# Fitting a minibinder to a NIPSNAP domain protein

A site that mixes aromatic rings with many acidic side chains poses a double problem: a binder must cover greasy surface without stranding charges away from water. The target here was a NIPSNAP domain-containing protein from Acidimicrobiia, and the binder was a helical chain of 87 residues. All structures and outcomes below were predicted by computer, and none was tested experimentally.

Target sequence: MSHLYEFRDYHFNGDFDAYKEWWKEGLAVLGARMDVLGVWFDCGIPARISGADPMPLPHGSANVTWVIRWDDLAQRDQTWEALQDNEEWIACAERHPGFEGYQHMSVRFLEQL

Starting binder: GVAKLKERLQSIKDFLRRKLEENGGEVILTPAEMKETQDQLKEIIAEARKYADSDEAKDILSQARKLAAVLAFPDSDSLKSFLERYQ

Folding the sequences together gives this model.
């Protein structure tokens, strides 16, 4: 059965250490409700780009990527909708280190080969 | 009072609706706009808690907290759904 994959790519330039720490709680809360395959953070190795750079400096490529596996778009939409009423998620979000840190955010929906 | 808090929350919702409409259904806010929205929501949440016995203040608190959670990981569909539910 084919799955839907949601790739979320962010560039966060606020307090990155605080953001990574917050993500430990975020991953626990979200991972209980979603099939989160991973969360990855920039490790300081410069990106290597061939051809035209679609996200040139100063904003740069994403420095956080996380991936969620879904049965389909309906499951994905229903789960995100239900999170709006989830007290654990709401409280977790209140501890977020600051929305102004996000320079760009993108969401892609992909199929596995 | 509580009526002023309701007006402030409505102002944020109206602002976000306008941004969605202006951007073809996508939530596109500058870092400054995101900070201002976050700061206003934090103030509304803190002030609404002072009126804990008011059902209206409890509703304002609930909406503001949910909206802040939606904005933690902005998603145009989630924001649109919130704004339709809490017009």
């Amino acid at each position: 059965m084919s799955h839907l994959y949601e790739f979320r790519d962010y560039h966060f330039n606020g307090d990155f250490d605080a953001y990574k720490e917050w993500w430990k709680e975020g991953l626990a809360v979200l991972g209980a409700r979603m099939d989160v395959l991973g969360v990855w953070f920039d490790c300081g190795i410069p990106a290597r780009i061939s051809g035209a750079d679609p996200m040139p400096l100063p904003h740069g490529s994403a420095n956080v990527t996380w991936v969620i596996r879904w049965d389909d778009l309906a499951q994905r939409d229903q789960t995100w909708e239900a999170l709006q009423d989830n007290e654990e998620w709401i409280a977790c979000a209140e501890r977020h280190p600051g929305f102004e840190g996000y320079q760009h955010m993108s969401v892609r929906f992909l199929e596995q080969l | 009072g509580v009526a002023k808090l309701k007006e402030r929350l409505q102002s944020i919702k109206d602002f976000l609706r306008r941004k969605l409409e202006e951007n073809g259904g996508e939530v596109i806010l500058t870092p400054a706009e995101m900070k201002e929205t976050q700061d206003q929501l934090k103030e509304i949440i803190a002030e609404a808690r002072k009126y804990a016995d008011s059902d209206e203040a409890k509703d304002i608190l609930s909406q503001a907290r949910k909206l802040a959670a939606v904005l933690a990981f902005p998603d145009s569909d989630s924001l649109k759904s919130f704004l339709e539910r809490y017009q």

Each variant was built from and compared with the reference, meaning the best design up to that point.

## M to F at position 34

In the binder's second helix, M34 lay against the target's F99. With phenylalanine there, the modelled interaction became much stronger, and this variant became the reference. F34 kept F99 and also reached the target's Y102 and M105. A stiffer hydrophobic side chain probably covered this patch better than flexible methionine.

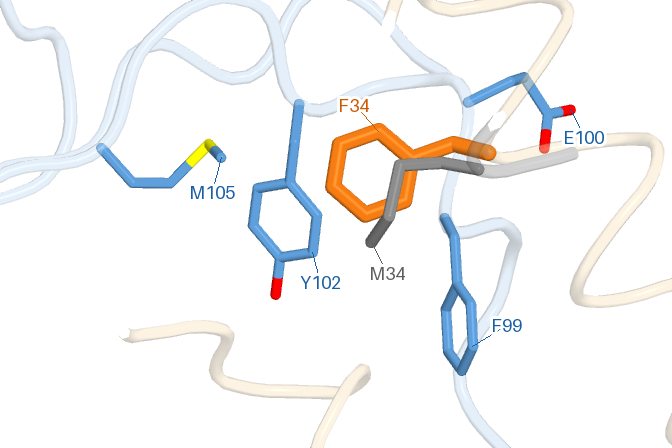
M to F at position 34 near target F99, Y102 and M105, with the old side chain gray, the new one orange and target residues blue. Dashes in these pictures mark polar contacts in a single prediction; the text counts only contacts that most of the models share.

## P to A at position 31, S to V at position 81

Binder P31, in the second helix, touched target E100, while S81, in the fourth, hydrogen-bonded to target E81. The modelled interaction strengthened, and both mutations were carried forward. A31 only grazed the target, and V81 rested against E81. Alanine may have suited the helix better than proline, but neither mutation was tested alone.

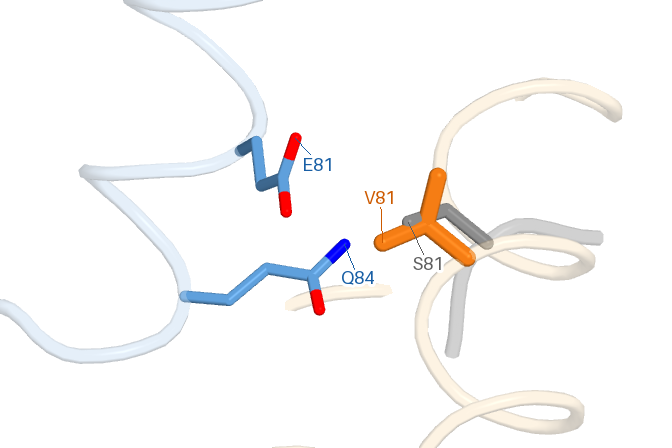
S to V at position 81, with target E81 and Q84.

## A to V at position 72, F to Y at position 82

Binder A72, in the third helix, nestled among target W22, A93 and H96, its backbone hydrogen-bonded to Y102. Binder F82 brushed target Q84. This pair weakened the modelled interaction and was dropped. V72 added target W89, and Y82 stayed peripheral. Branched valine may have crowded a tight spot, although the contacts showed no clear defect.

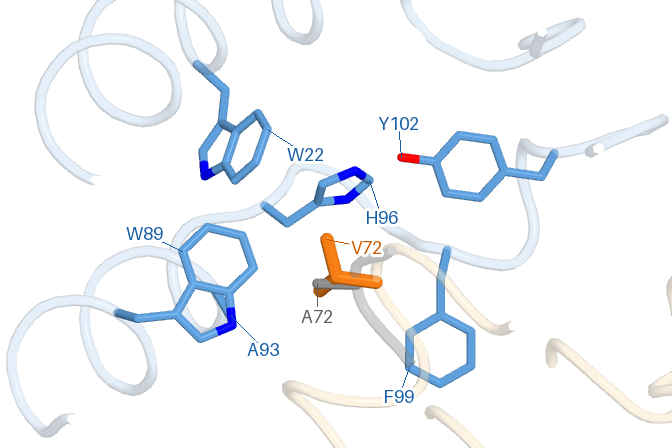
A to V at position 72, with target W22, W89, A93 and H96.

## R to Y at position 85

From the binder's fourth helix, R85 formed salt bridges with target E81 and D85. Tyrosine gave a weaker modelled interaction and was not kept. It found no lasting contact, so losing a positive charge beside these acids was the likely cost.

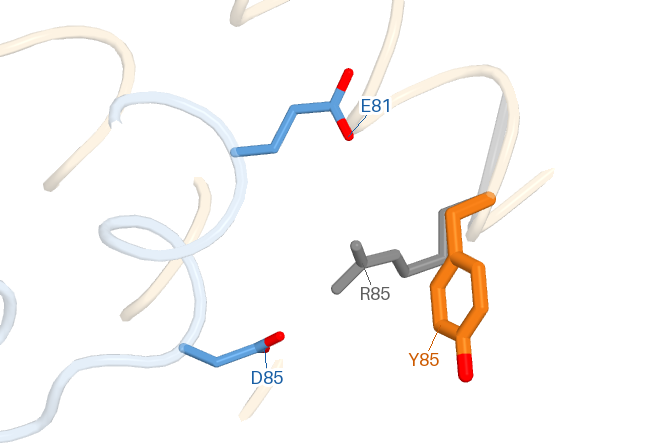
R to Y at position 85, with target E81 and D85.

## F to E at position 34, S to L at position 78

Binder F34 now covered target F99, E100 and M105, and the backbone of binder S78 hydrogen-bonded to target Q84. The modelled interaction grew much weaker, so the reference stood. E34 touched only E100, while L78 met target W80 but lost the hydrogen bond. An acid on a greasy patch, beside another acid, was a plausible cause.

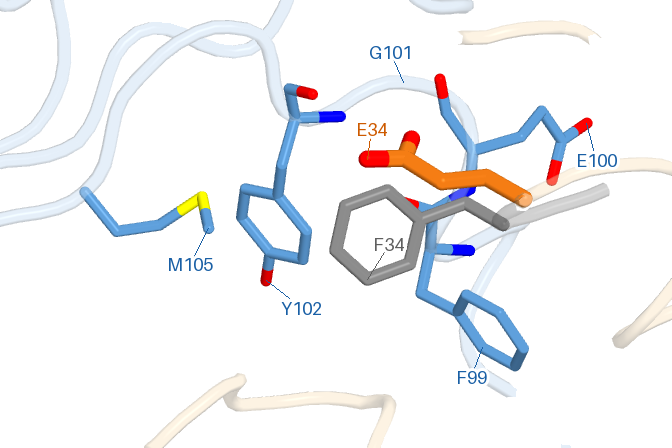
F to E at position 34, with target F99, E100 and M105.

## R to E at position 49, K to R at position 66, L to I at position 71

Binder R49 and K66 made salt bridges with target E94 and D85 respectively, and binder L71 leaned on target F99. The variant was discarded because its modelled interaction was far weaker. R66 and I71 kept their partners, whereas E49 had none. That made the charge reversal the leading suspect.

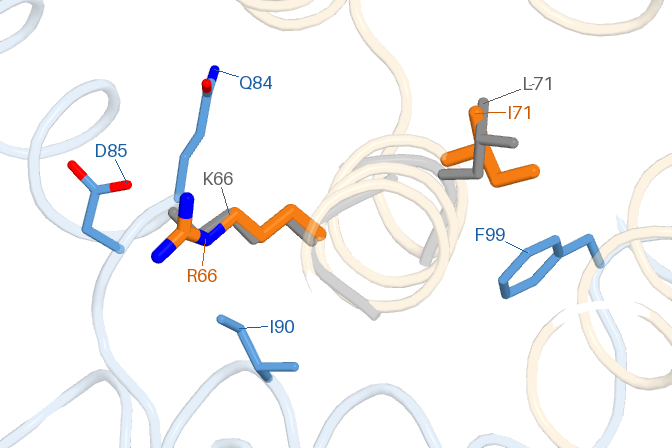
K to R at position 66 and L to I at position 71, with target D85 and F99.

## L to F at position 71, S to E at position 78, F to L at position 82

Binder L71 contacted target F99, while S78 and F82 flanked target Q84. Together the mutations greatly weakened the modelled interaction, and none was kept. F71 stayed on F99, E78 gained a salt bridge to target R76, and L82 settled against Q84. Binder D77 lost its own bridge to R76, but the contacts did not explain so large a decline.

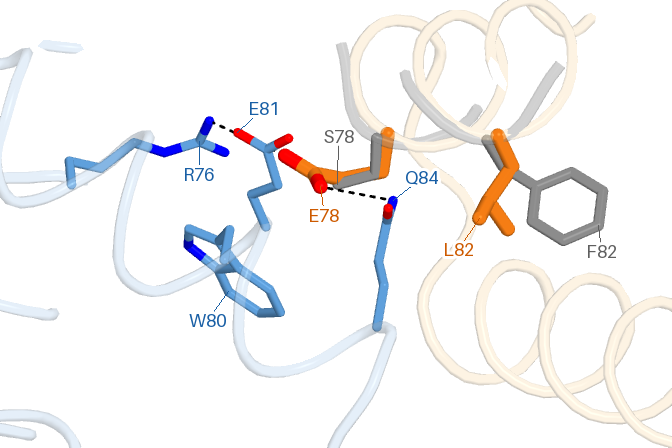
S to E at position 78 and F to L at position 82, with target R76, W80 and Q84.

## R to H at position 49, F to M at position 82, Y to F at position 86

Binder R49 paired with target E94, whereas F82 and Y86 only skimmed target Q84 and D85. Here the modelled interaction came out much weaker, leaving the reference in place. M82 pressed against Q84, but H49 and F86 had no stable partners. Losing the E94 salt bridge again probably contributed.

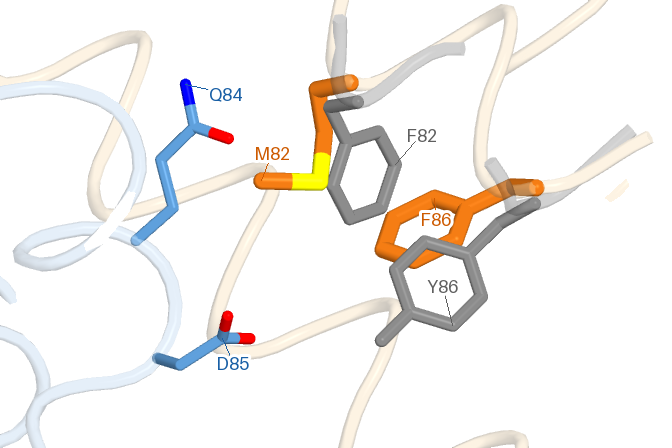
F to M at position 82 and Y to F at position 86, with target Q84 and D85.

## F to L at position 34, A to L at position 72, F to Y at position 73

Binder F34 covered the target's F99 patch, and A72 sat beside target W22. From the following loop, binder F73 entered a target pocket lined by Y10, W22, W23, L30, W66 and W89. A far weaker modelled interaction ruled this variant out. L34 made only glancing contact, and L72 lost the backbone bond to target Y102. Y73 bonded to Y102 but left W23, L30 and W66. Added bulk at 72 and 73 may have prevented proper seating.

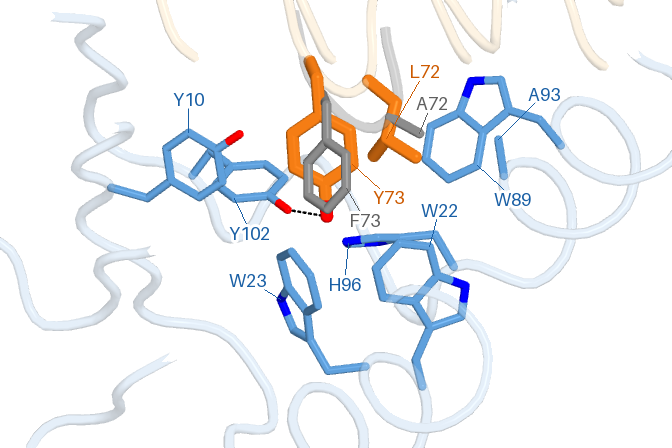
F to Y at position 73 and A to L at position 72, with target Y10, W22, W89 and Y102.

## R to F at position 65, D to Q at position 75, D to Q at position 77

Binder R65 formed salt bridges with target E87 and E94, binder D75 with target R8 and R76, and binder D77 with R76. Removing these charges left the modelled interaction much weaker, and the variant was set aside. F65 lay on target I90, A93 and E94, Q75 on W80, and Q77 on the target's D77. Neutral packing apparently could not replace the ion pairs.

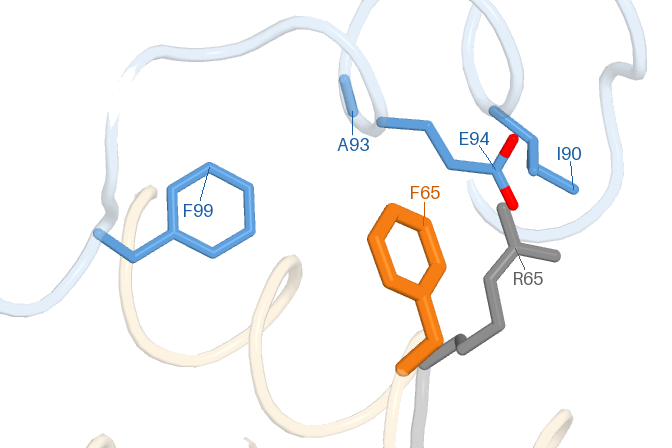
R to F at position 65, with the old binder laid onto the new pose and target I90, A93 and E94.

## A to V at position 68, A to G at position 69, F to V at position 73

In the binder's third helix, A68 grazed target A93 and F99, and A69 touched target I90. Binder F73 occupied the aromatic pocket. The modelled interaction got stronger, making this variant the reference. V68 packed against target A93 and E94, and the backbones of G69 and V73 hydrogen-bonded to target W89 and R8 respectively. V73 retained most of the pocket and added W80. Smaller residues at 69 and 73 may have let the backbone approach more closely, though the credit could not be divided.

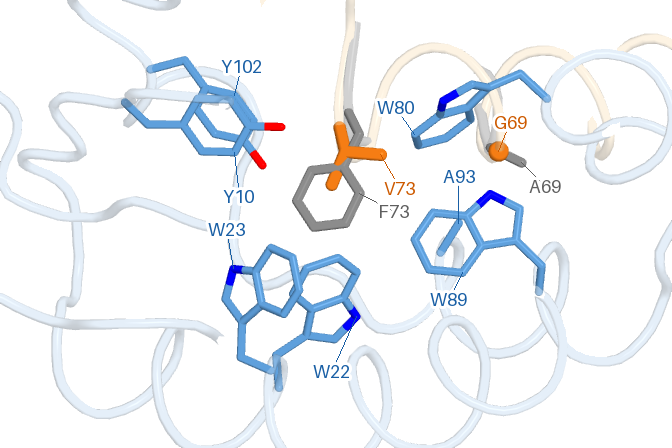
F to V at position 73 and A to G at position 69, with target Y10, W22, W80 and W89.

## F to L at position 34

Binder F34 rested on target F99 and M105. Leucine left the modelled interaction about the same, and phenylalanine stayed. L34 touched F99 and E100, suggesting that in this reference a branched hydrophobic side chain could stand in for the ring.

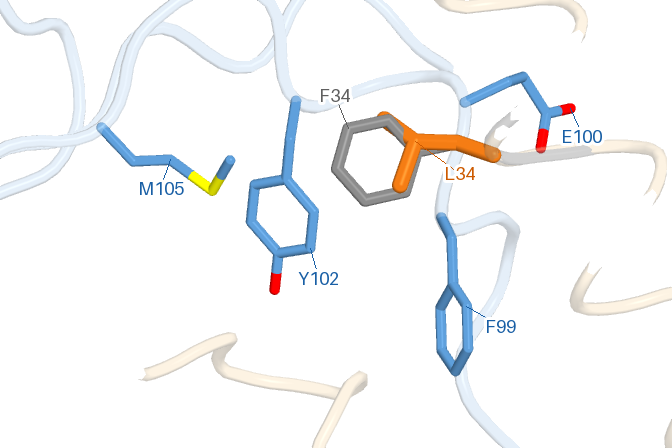
F to L at position 34, with target F99, E100 and M105.

## I to K at position 45, K to Y at position 66, A to S at position 72

Binder I45 lightly touched target E94, K66 paired with target D85, and A72 sat among target W22, W89, A93 and F99. The modelled interaction weakened sharply, and the reference was retained. K45 gained a salt bridge to E94, but Y66 traded the D85 bridge for packing on target Q84. S72 hydrogen-bonded to the backbone of A93. The lost bridge or a hydroxyl in greasy surroundings could have been responsible.

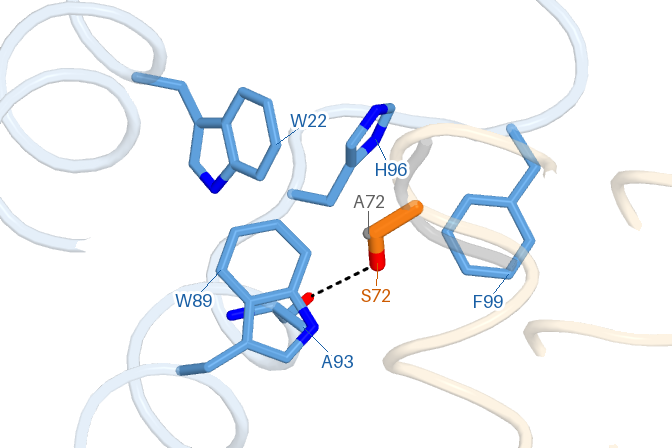
A to S at position 72, with target W22, W89 and A93.

## K to I at position 35, R to A at position 65, Y to D at position 86

Binder K35 lay along target E100, R65 bridged target E87 and E94, and Y86 brushed target D85. These mutations made the modelled interaction far weaker and were abandoned. I35 still touched E100, A65 reached only target I90, and D86 had no persistent contact. Removing positive charge and adding an acid probably suited this acidic surface poorly.

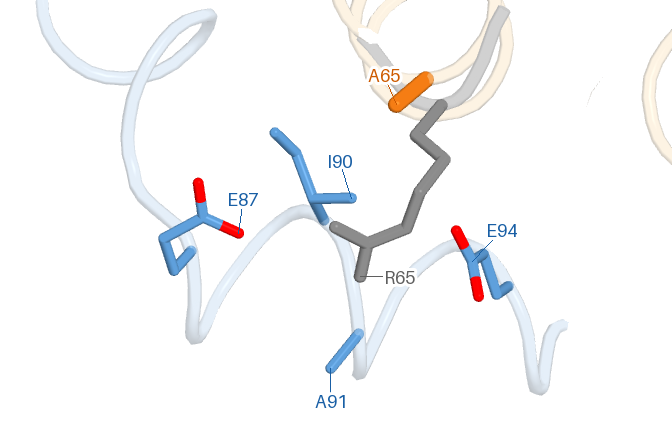
R to A at position 65, with target E87, I90 and E94.

## L to V at position 71

Binder L71 packed against target F99. Shortening it made little difference to the modelled interaction, so leucine remained. V71 still reached F99, which suggested that a smaller hydrophobic group sufficed.

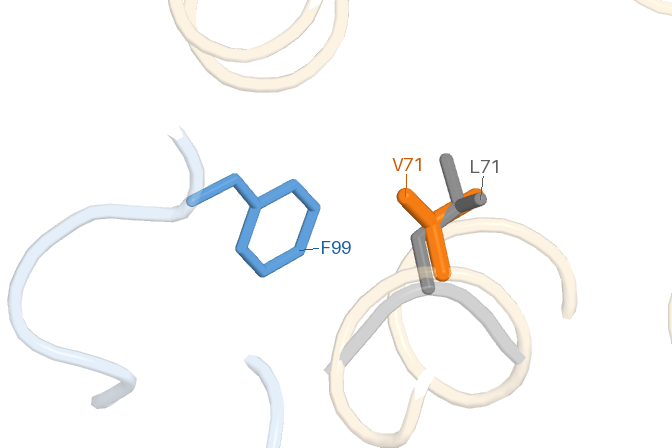
L to V at position 71, with target F99.

## S to E at position 78

Binder S78 held target Q84 through its backbone. The modelled interaction was essentially unchanged with glutamate, which was not adopted. E78 kept that bond and added salt bridges to target R8 and R76, while binder R49 lost its bridge to target E94. Gains and losses may have cancelled.

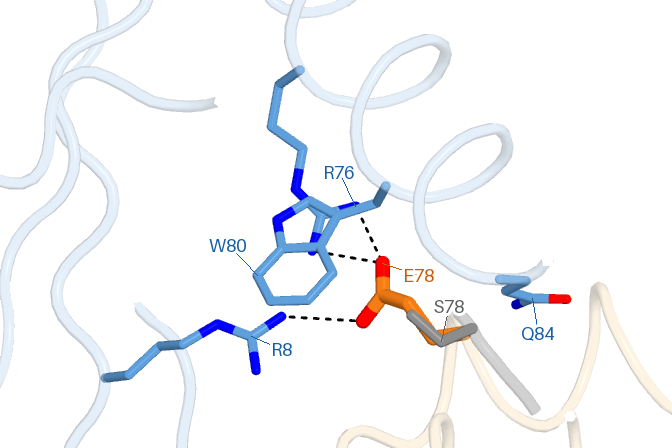
S to E at position 78, with target R8, R76 and Q84.

## S to N at position 78

Serine's contact was again the backbone bond to target Q84. With asparagine, the modelled interaction held level, and the reference stood. N78 preserved that bond, touched target W80 and hydrogen-bonded to target R76, which lost its bridge to binder D77. The choice among these polar side chains seemed to matter little.

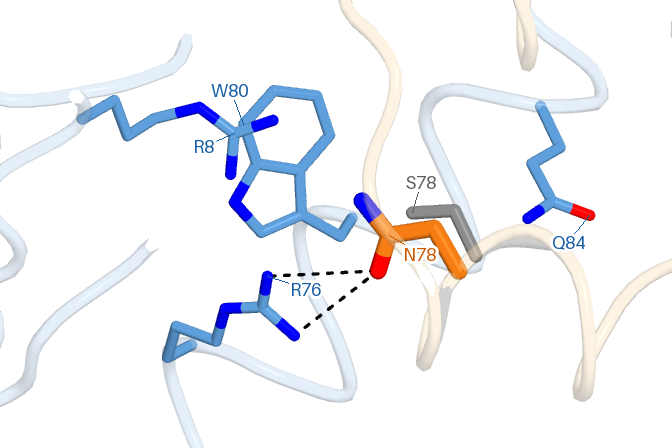
S to N at position 78, with target R76, W80 and Q84.

## T to V at position 37, V to S at position 81

Binder T37 had no regular target contact, and V81 rested on target E81. No appreciable change in the modelled interaction followed, and neither mutation was kept. V37 stayed off the interface, while S81 recovered its hydrogen bond to E81. This hinted that the earlier gain owed more to alanine at 31 than to valine at 81.

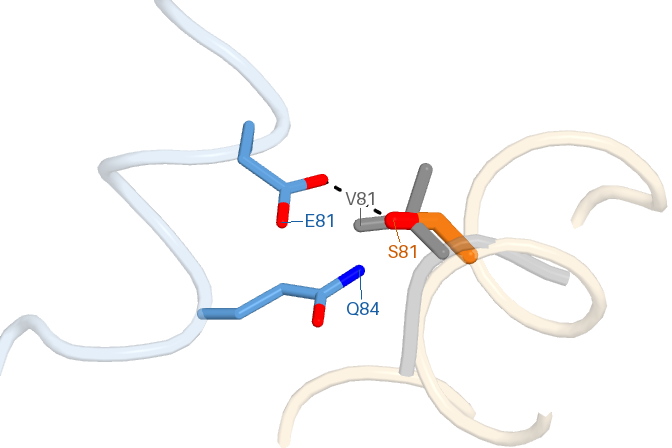
V to S at position 81, with target E81 and Q84.

## The final design and what this target favors

The best design was the reference established by the mutations at 68, 69 and 73. It carried A31, F34, V68, G69, V73 and V81, and its modelled interaction was much stronger than that of the starting binder.

Final binder: GVAKLKERLQSIKDFLRRKLEENGGEVILTAAEFKETQDQLKEIIAEARKYADSDEAKDILSQARKLVGVLAVPDSDSLKVFLERYQ

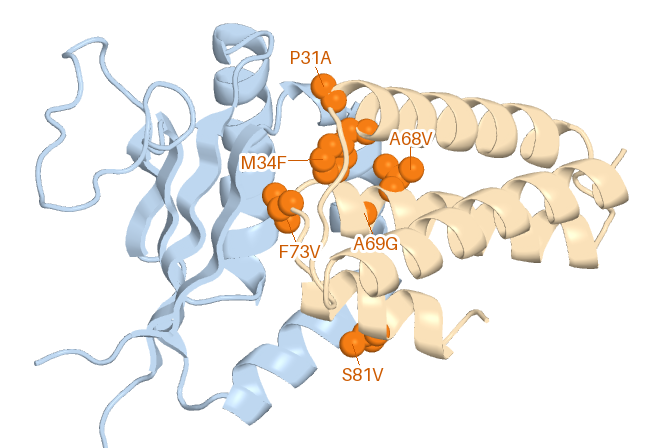
The whole final complex, with the target pale blue, the binder pale orange and side chains that differ from the start as orange spheres.

The predictions favored a hydrophobic center. Binder position 34 did best with phenylalanine or leucine against target F99, the clearest single lesson, and position 71 accepted leucine or valine. Around the target's aromatic pocket, they favored valine at 68, glycine at 69 and valine at 73 as a set, with alanine retained at 72.

Around that center, the predictions favored complementary charges: binder R49, R65, K66 and R85 facing the target's acids, and binder D75 and D77 facing its arginines. Only R85 was tested alone. Positions 78 and 81 allowed some choice. They argued against stripping those charges, placing an acid at 34 or 49, or putting larger or polar groups at 72, although those warnings came mostly from combined mutations.